Mutational analysis of a minibinder against a bacterial TRAM domain-containing protein

The site on this bacterial TRAM domain-containing protein posed a largely polar problem. Formed mostly by loops, it presented charges of both signs, hydroxyl groups and exposed backbone, with only modest hydrophobic surface. A binder had to replace the water around these groups with suitable partners of its own.

Target sequence: MAIESKSKFAVNEATVASAGTAVQLPDIPVGEGCELVVKAKRTNLGVIKVGESAPQAQTGKFTLEPGEAVKLRISNANKGYIDAEVTGDKVELIVEQ

Starting binder sequence: SSLRDRIKAAPKKVLKDNPEMLAMIEKHFPEFMKRVMAKIKKNGVNVDDEKELEELIGRVAERFVAEMKAA

Predicted starting complex, target first:
């Protein structure tokens, strides 16, 4: 029996409406053994900051330059948080389900 | 059209509903162009994707006008 992909994808976008106020990512289940991809939009003006809580995201210790992406093995996108240097900067999300 | 010509024309399309912003950008256009070109290069924006280019121009315009008003 070959290992088969049973993935479905959810595609979404999240905006940091106010830089300095971290945003919880949306309630989107991530499939067992699957990944969330968080990609900073190429049209961003600064870096996206990523964390597992609002305070952690605000630290800015993990950043995404425009066009950079990270893969996270978490059970729901909403376990992730983002902040930004520049108000209005966004991420693109692909959630494997 | 050249990329420069497209960037020169795009604000009238992107900001058609915001004449105050458009006027500010036109008044300071050389600096605005410099910022747009720098962001295209730094971010690897796909200039052949008209929507992506226009989105970048809109984002740079918003920041540019905000900075000019705060100065």
């Amino acid at each position: 029996m070959a290992i088969e992909s049973k993935s479905k994808f959810a595609v979404n976008e999240a905006t940091v409406a106010s830089a300095g106020t971290a945003v919880q990512l949306p309630d989107i289940p991530v499939g067992e053994g699957c990944e969330l991809v968080v990609k900073a939009k190429r049209t961003n003006l600064g870096v996206i900051k990523v964390g597992e809580s609002a305070p952690q995201a605000q630290t800015g210790k993990f950043t995404l330059e425009p066009g950079e992406a990270v893969k996270l093995r978490i059970s729901n996108a909403n376990k992730g948080y983002i902040d930004a240097e520049v108000t209005g900067d966004k991420v693109e999300l692909i959630v494997e389900q | 059209s050249s990329l420069r010509d497209r960037i020169k024309a795009a604000p009238k399309k992107v900001l058609k509903d915001n004449p105050e912003m458009l006027a500010m950008i036109e008044k300071h256009f050389p600096e605005f162009m410099k910022r747009v070109m720098a962001k295209i290069k730094k971010n690897g924006v796909n200039v052949d994707d008209e929507k992506e280019l226009e989105e970048l121009i809109g984002r740079v315009a918003e920041r540019f006008v905000a900075e000019m008003k705060a100065a």

All structures and effects were obtained by computation, and none by experiment. The 71-residue binder met the target through its third and fourth helices. On helix 3, binder K39 and N43 hydrogen-bonded to the target backbone. On helix 4, binder E52, E55 and R59 formed salt bridges with target R42, K41 and D89, respectively, while binder L56 rested against target T43 and binder R63 against target L45 and V86. Each variant was made from, and compared with, the best design up to that point, termed the baseline. All mutations were in the binder.

(1) Modelling of E55A predicted greatly impaired binding to the target. On helix 4, binder E55 had paired with target K41 while hydrogen-bonding to and lying against target T43. Alanine could supply neither polar interaction, which probably accounted for the loss, although the variant could not be placed reliably on the target. The baseline was kept.

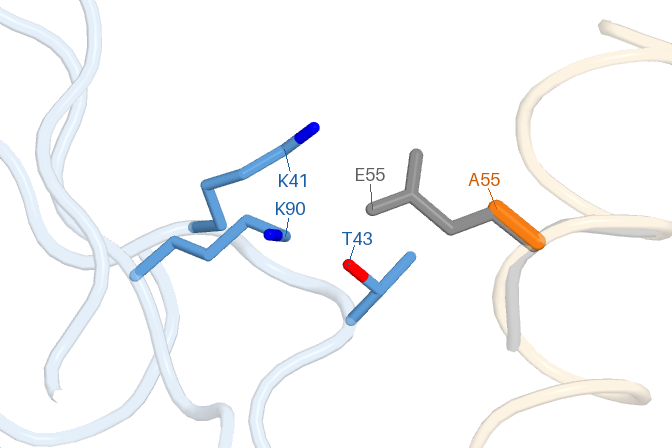
E55A overlaid on the baseline pose near target K41, T43 and K90, with the old side chain in gray, the new one in orange and target residues in blue. Each close-up shows one of several predicted models, with close polar atoms joined by dashes; some don't hold up in repeat predictions, and the text doesn't count them.

(2) The binder carrying E52Q, R59T and R63F fell far short of the baseline in predicted binding. These helix 4 mutations removed the charged partners of target R42 and D89 and introduced an aromatic ring where arginine had met target L45 and V86. The missing charges were a plausible cause, but no dependable complex emerged and the three effects could not be separated.

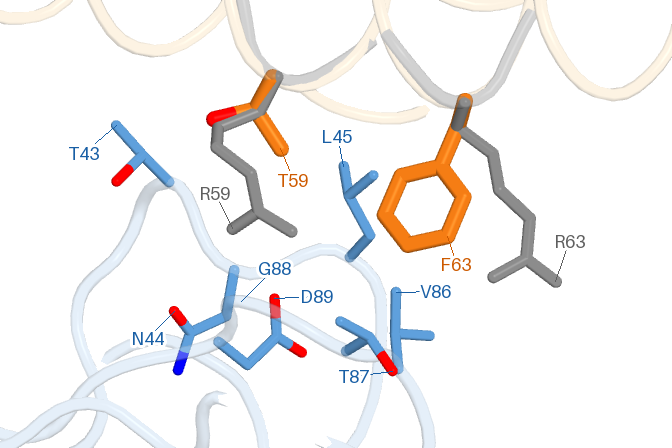
R59T and R63F overlaid on the baseline pose near target L45, V86, T87, G88 and D89.

(3) Computed ranking placed N43Q far below the baseline. From helix 3, binder N43 had hydrogen-bonded to the backbone of target R42 and N44 and leaned on target P66. Glutamine offered the same amide one methylene farther out, suggesting that this loop required the shorter reach of asparagine. How the variant would sit on the target remained uncertain.

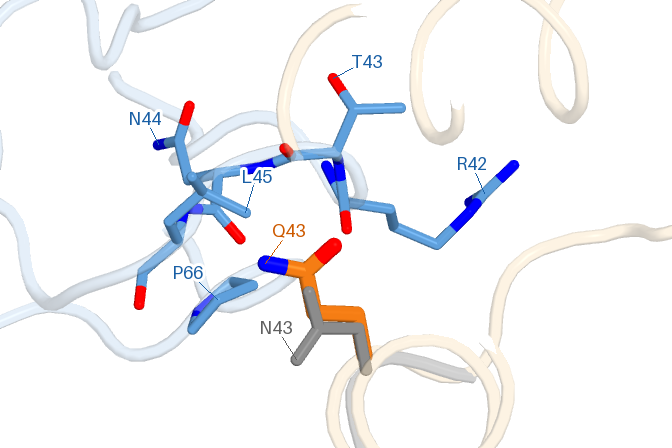
N43Q overlaid on the baseline pose near target R42, N44 and P66.

(4) Binding was evaluated for V45E, E55N and R63Y, which together were predicted to hurt it severely. Binder V45, in a loop, had only grazed target R42, whereas binder E55 had engaged target K41 and T43, and binder R63 had covered target L45 and V86. Loss of the carboxylate at position 55 may have sufficed, as with E55A, but without a trustworthy bound structure the new side chains could not be assessed.

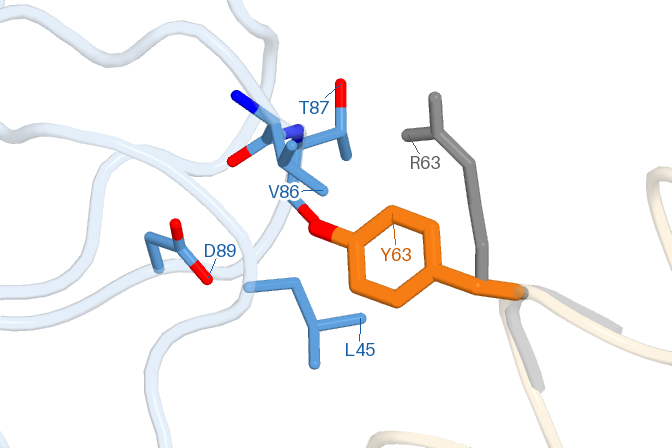
R63Y overlaid on the baseline pose near target L45, V86, T87 and D89.

(5) Model output for E55Q indicated sharply impaired binding. Glutamine preserved the approximate size of glutamate and could still form hydrogen bonds, but lacked the charge that had paired with target K41. Although no well-defined binding mode was found, this conservative mutation pointed to the negative charge as the important feature.

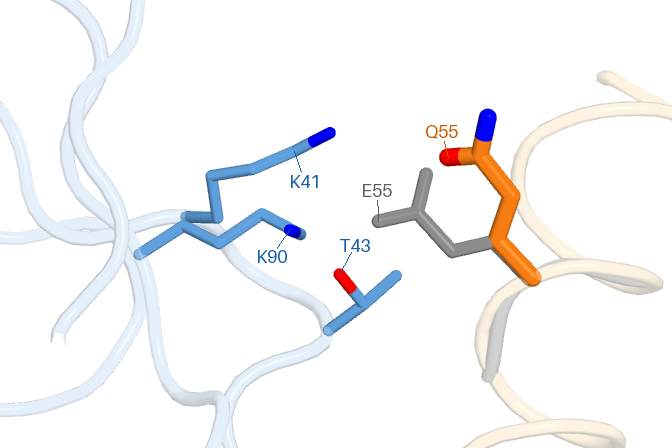
E55Q overlaid on the baseline pose near target K41, T43 and K90.

(6) A variant combining E52H, R59N and R63M was predicted to underperform the baseline. Like variant 2, it gave up the side chains that formed salt bridges with target R42 and D89. Methionine could in principle have suited the hydrophobic target L45 and V86, but the placement of the binder was too uncertain to tell. The starting design remained the baseline.

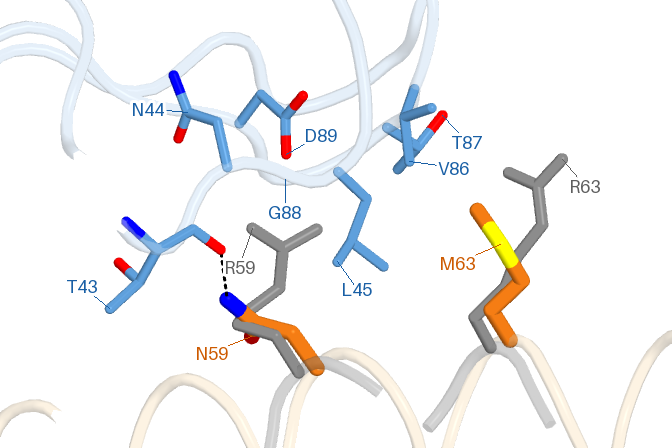
R59N and R63M with target L45, V86, T87, G88 and D89.

(7) The calculations put V60I about level with the baseline. Either side chain at this helix 4 position only brushed target L45. Elsewhere, binder V45 gained packing against target R42 and binder R59 against target D89, while binder E52 lost its salt bridge with target R42. These shifts may have offset one another, and the mutation was not adopted.

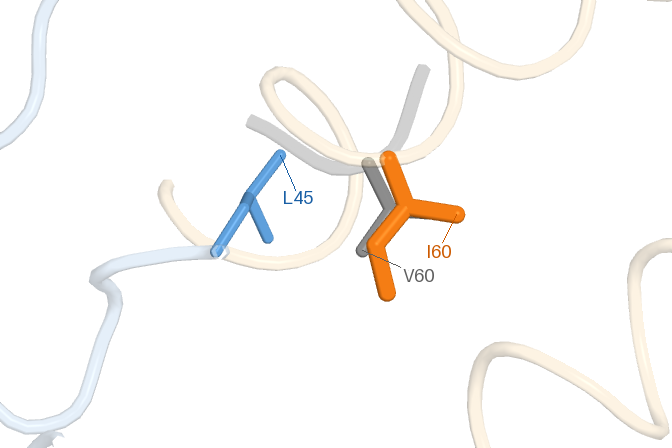
V60I with target L45.

(8) On evaluation, V45I helped predicted binding. Valine in this binder loop had scarcely reached target R42, whereas isoleucine settled against both target R42 and T43. The additional carbon probably filled space at the interface without adding a polar group in need of a partner. V45I was carried forward into the new baseline.

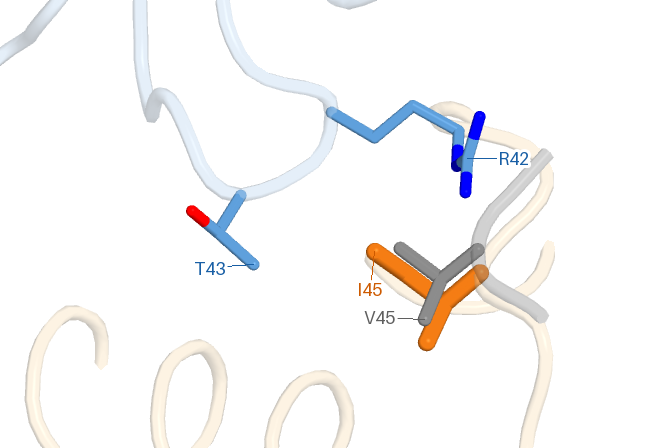
V45I with target R42 and T43.

(9) For F64M, the model indicated improved binding. Neither phenylalanine nor methionine at this helix 4 position kept up a contact with the target, so the contacts did not explain the gain. The more flexible side chain might have adjusted packing within the binder. F64M joined V45I in the baseline.

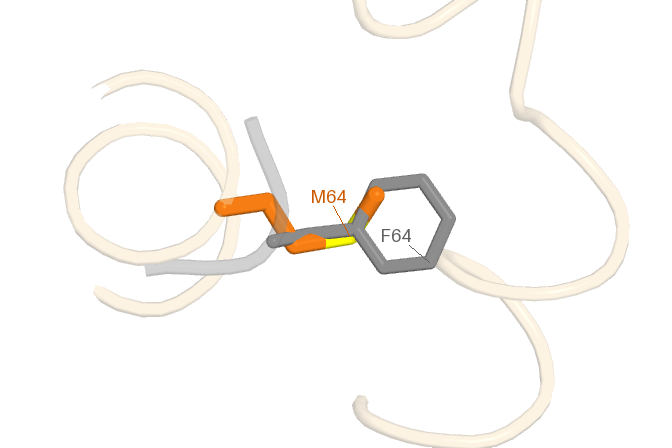
F64M, with no target residue close enough to be drawn.

(10) The binder bearing F29M, N46K and R63N outperformed the baseline in predicted binding. Binder positions 29, on helix 3, and 46, in a loop, had no persistent target contact before or after mutation. At position 63, asparagine lay against target L45, as arginine had in the baseline. The contacts thus offered no clear explanation, and no single mutation could be credited. All three were carried forward.

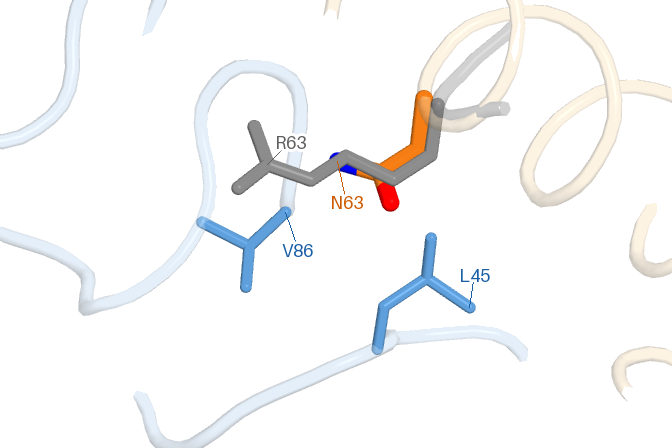
R63N with target L45 and V86.

(11) Prediction ranked R59K far below the baseline. Lysine on helix 4 retained the salt bridge with target D89, the contact with target L45 and the hydrogen bond to the backbone of target G88. It lost the hydrogen bond to the backbone of target T87 and the packing against target G88. Positive charge alone therefore appeared insufficient, probably because the broad, flat guanidinium of arginine could engage more of this segment at once.

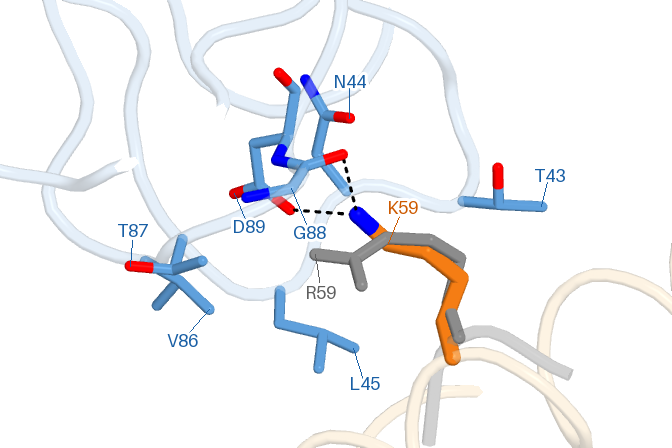
R59K with target L45, T87, G88 and D89.

(12) Binding was computed for K39M, L56S and R59H, which together hurt it greatly. Binder M39 still touched target L45 but lost the hydrogen bond that lysine had made to its backbone, and the small S56 hardly reached target T43. Binder H59 stayed against target L45 and G88, but exchanged the salt bridge with target D89 for a hydrogen bond and no longer bonded to the backbone. Any of these losses could have contributed, and the baseline was kept.

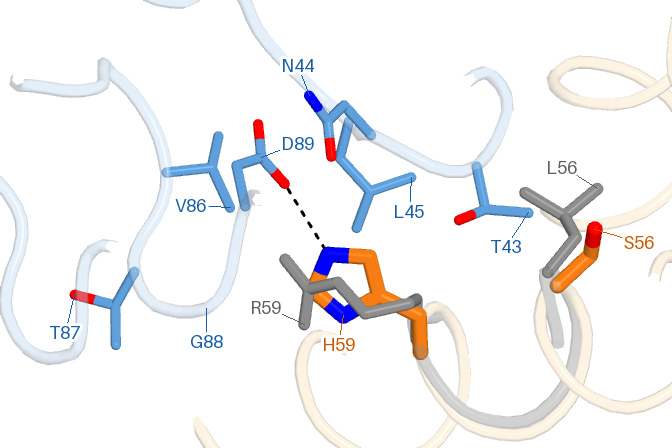
R59H and L56S with target T43, L45, T87, G88 and D89.

(13) Modelling of G44L, E55H and V60I predicted impaired binding. Binder positions 44 and 60 remained in marginal contact with target R42 and L45, respectively. Binder H55 kept the hydrogen bond to target T43 and lay against target K41, T43 and K90, but formed no salt bridge, and the one between binder E52 and target R42 also disappeared. Broader packing apparently did not replace the ion pairs, although the mutations were not separated here.

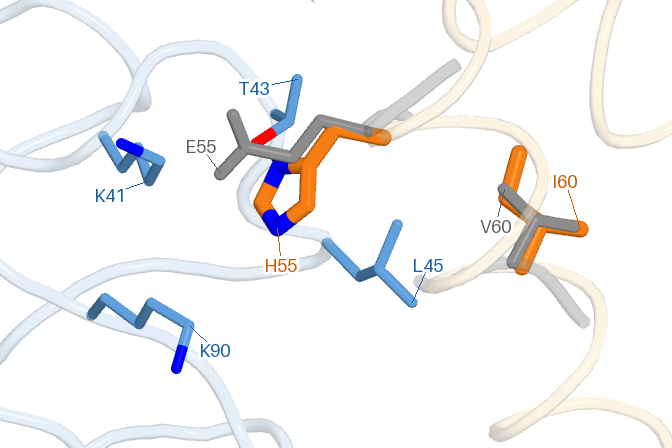
E55H and V60I with target K41, T43, L45 and K90.

(14) The binder carrying K42R roughly matched the baseline in predicted binding. On helix 3, arginine preserved the salt bridge that lysine had made with target E65 and added a hydrogen bond to the backbone of target L45. The cost of desolvating and ordering the side chain may have cancelled the benefit of that bond. Lysine was retained.

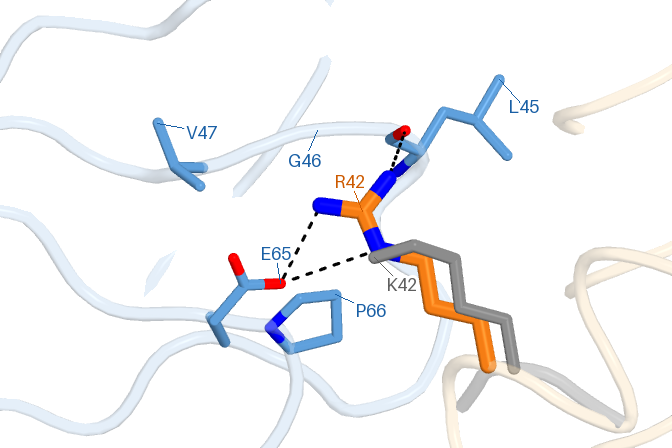
K42R with target L45, E65 and P66.

(15) The computed comparison placed E52D below the baseline. Aspartate, shorter by one methylene, lost both the packing and the salt bridge with target R42 and merely skimmed target T43. A backbone hydrogen bond gained between binder N43 and target R42 did not make up the difference. With charge unchanged, the result suggested that reach mattered at this position.

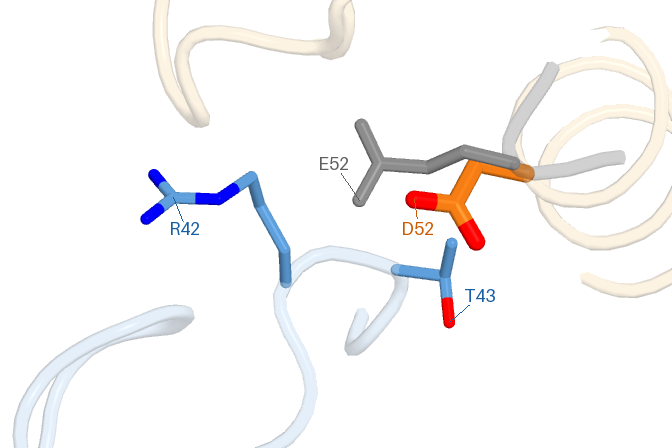
E52D with target R42 and T43.

(16) Binding was assessed for N63D, which was predicted to hurt it. Both side chains rested against target L45, so the contacts alone did not account for the decline. One possibility was that a carboxylate cost more to desolvate beside this hydrophobic residue than a neutral amide did. Asparagine was retained.

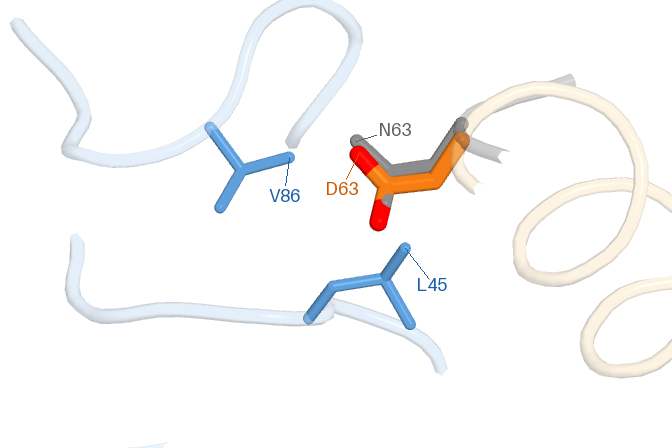
N63D with target L45 and V86.

The best design overall was variant 10, which carried F29M, V45I, N46K, R63N and F64M. It ranked far above the starting design in predicted binding, and its interface was modelled with confidence.

Final binder sequence: SSLRDRIKAAPKKVLKDNPEMLAMIEKHMPEFMKRVMAKIKKNGIKVDDEKELEELIGRVAENMVAEMKAA

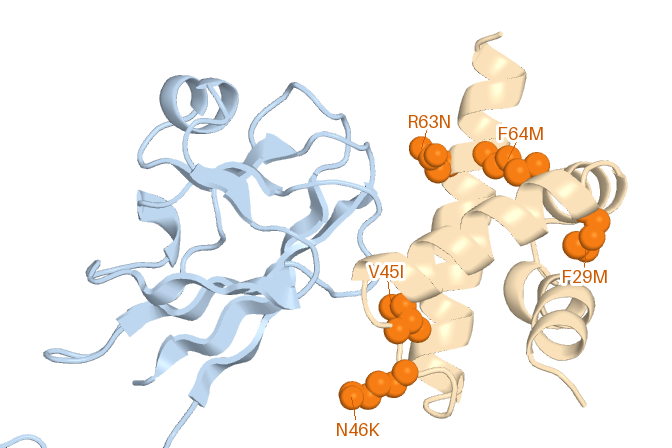
The whole final complex, with the target in pale blue, the binder in pale orange and the side chains that differ from the start as orange spheres.

The predictions favored a binder whose polar side chains matched the target in length and shape as well as charge. On helix 4, this meant glutamate at 52 to reach target R42, glutamate at 55 for target K41 and T43, and arginine at 59 to engage target D89 together with the backbone of target T87 and G88. On helix 3, it meant asparagine at 43 for the backbone of target R42 and N44. Either lysine or arginine at 42 paired with target E65. Binder K39 bonded to the backbone of target L45, although its contribution was never isolated.

Around this polar network, the predictions favored isoleucine over valine at binder position 45, against target R42 and T43, and methionine over phenylalanine at 64, which had no lasting target contact. The best design also placed leucine at 56 against target T43 and neutral asparagine at 63 against target L45. The changes to avoid, according to the predictions, were removing the charge at 55, shortening the acid at 52, lengthening the amide at 43, introducing aspartate at 63, and replacing arginine at 59, even with lysine.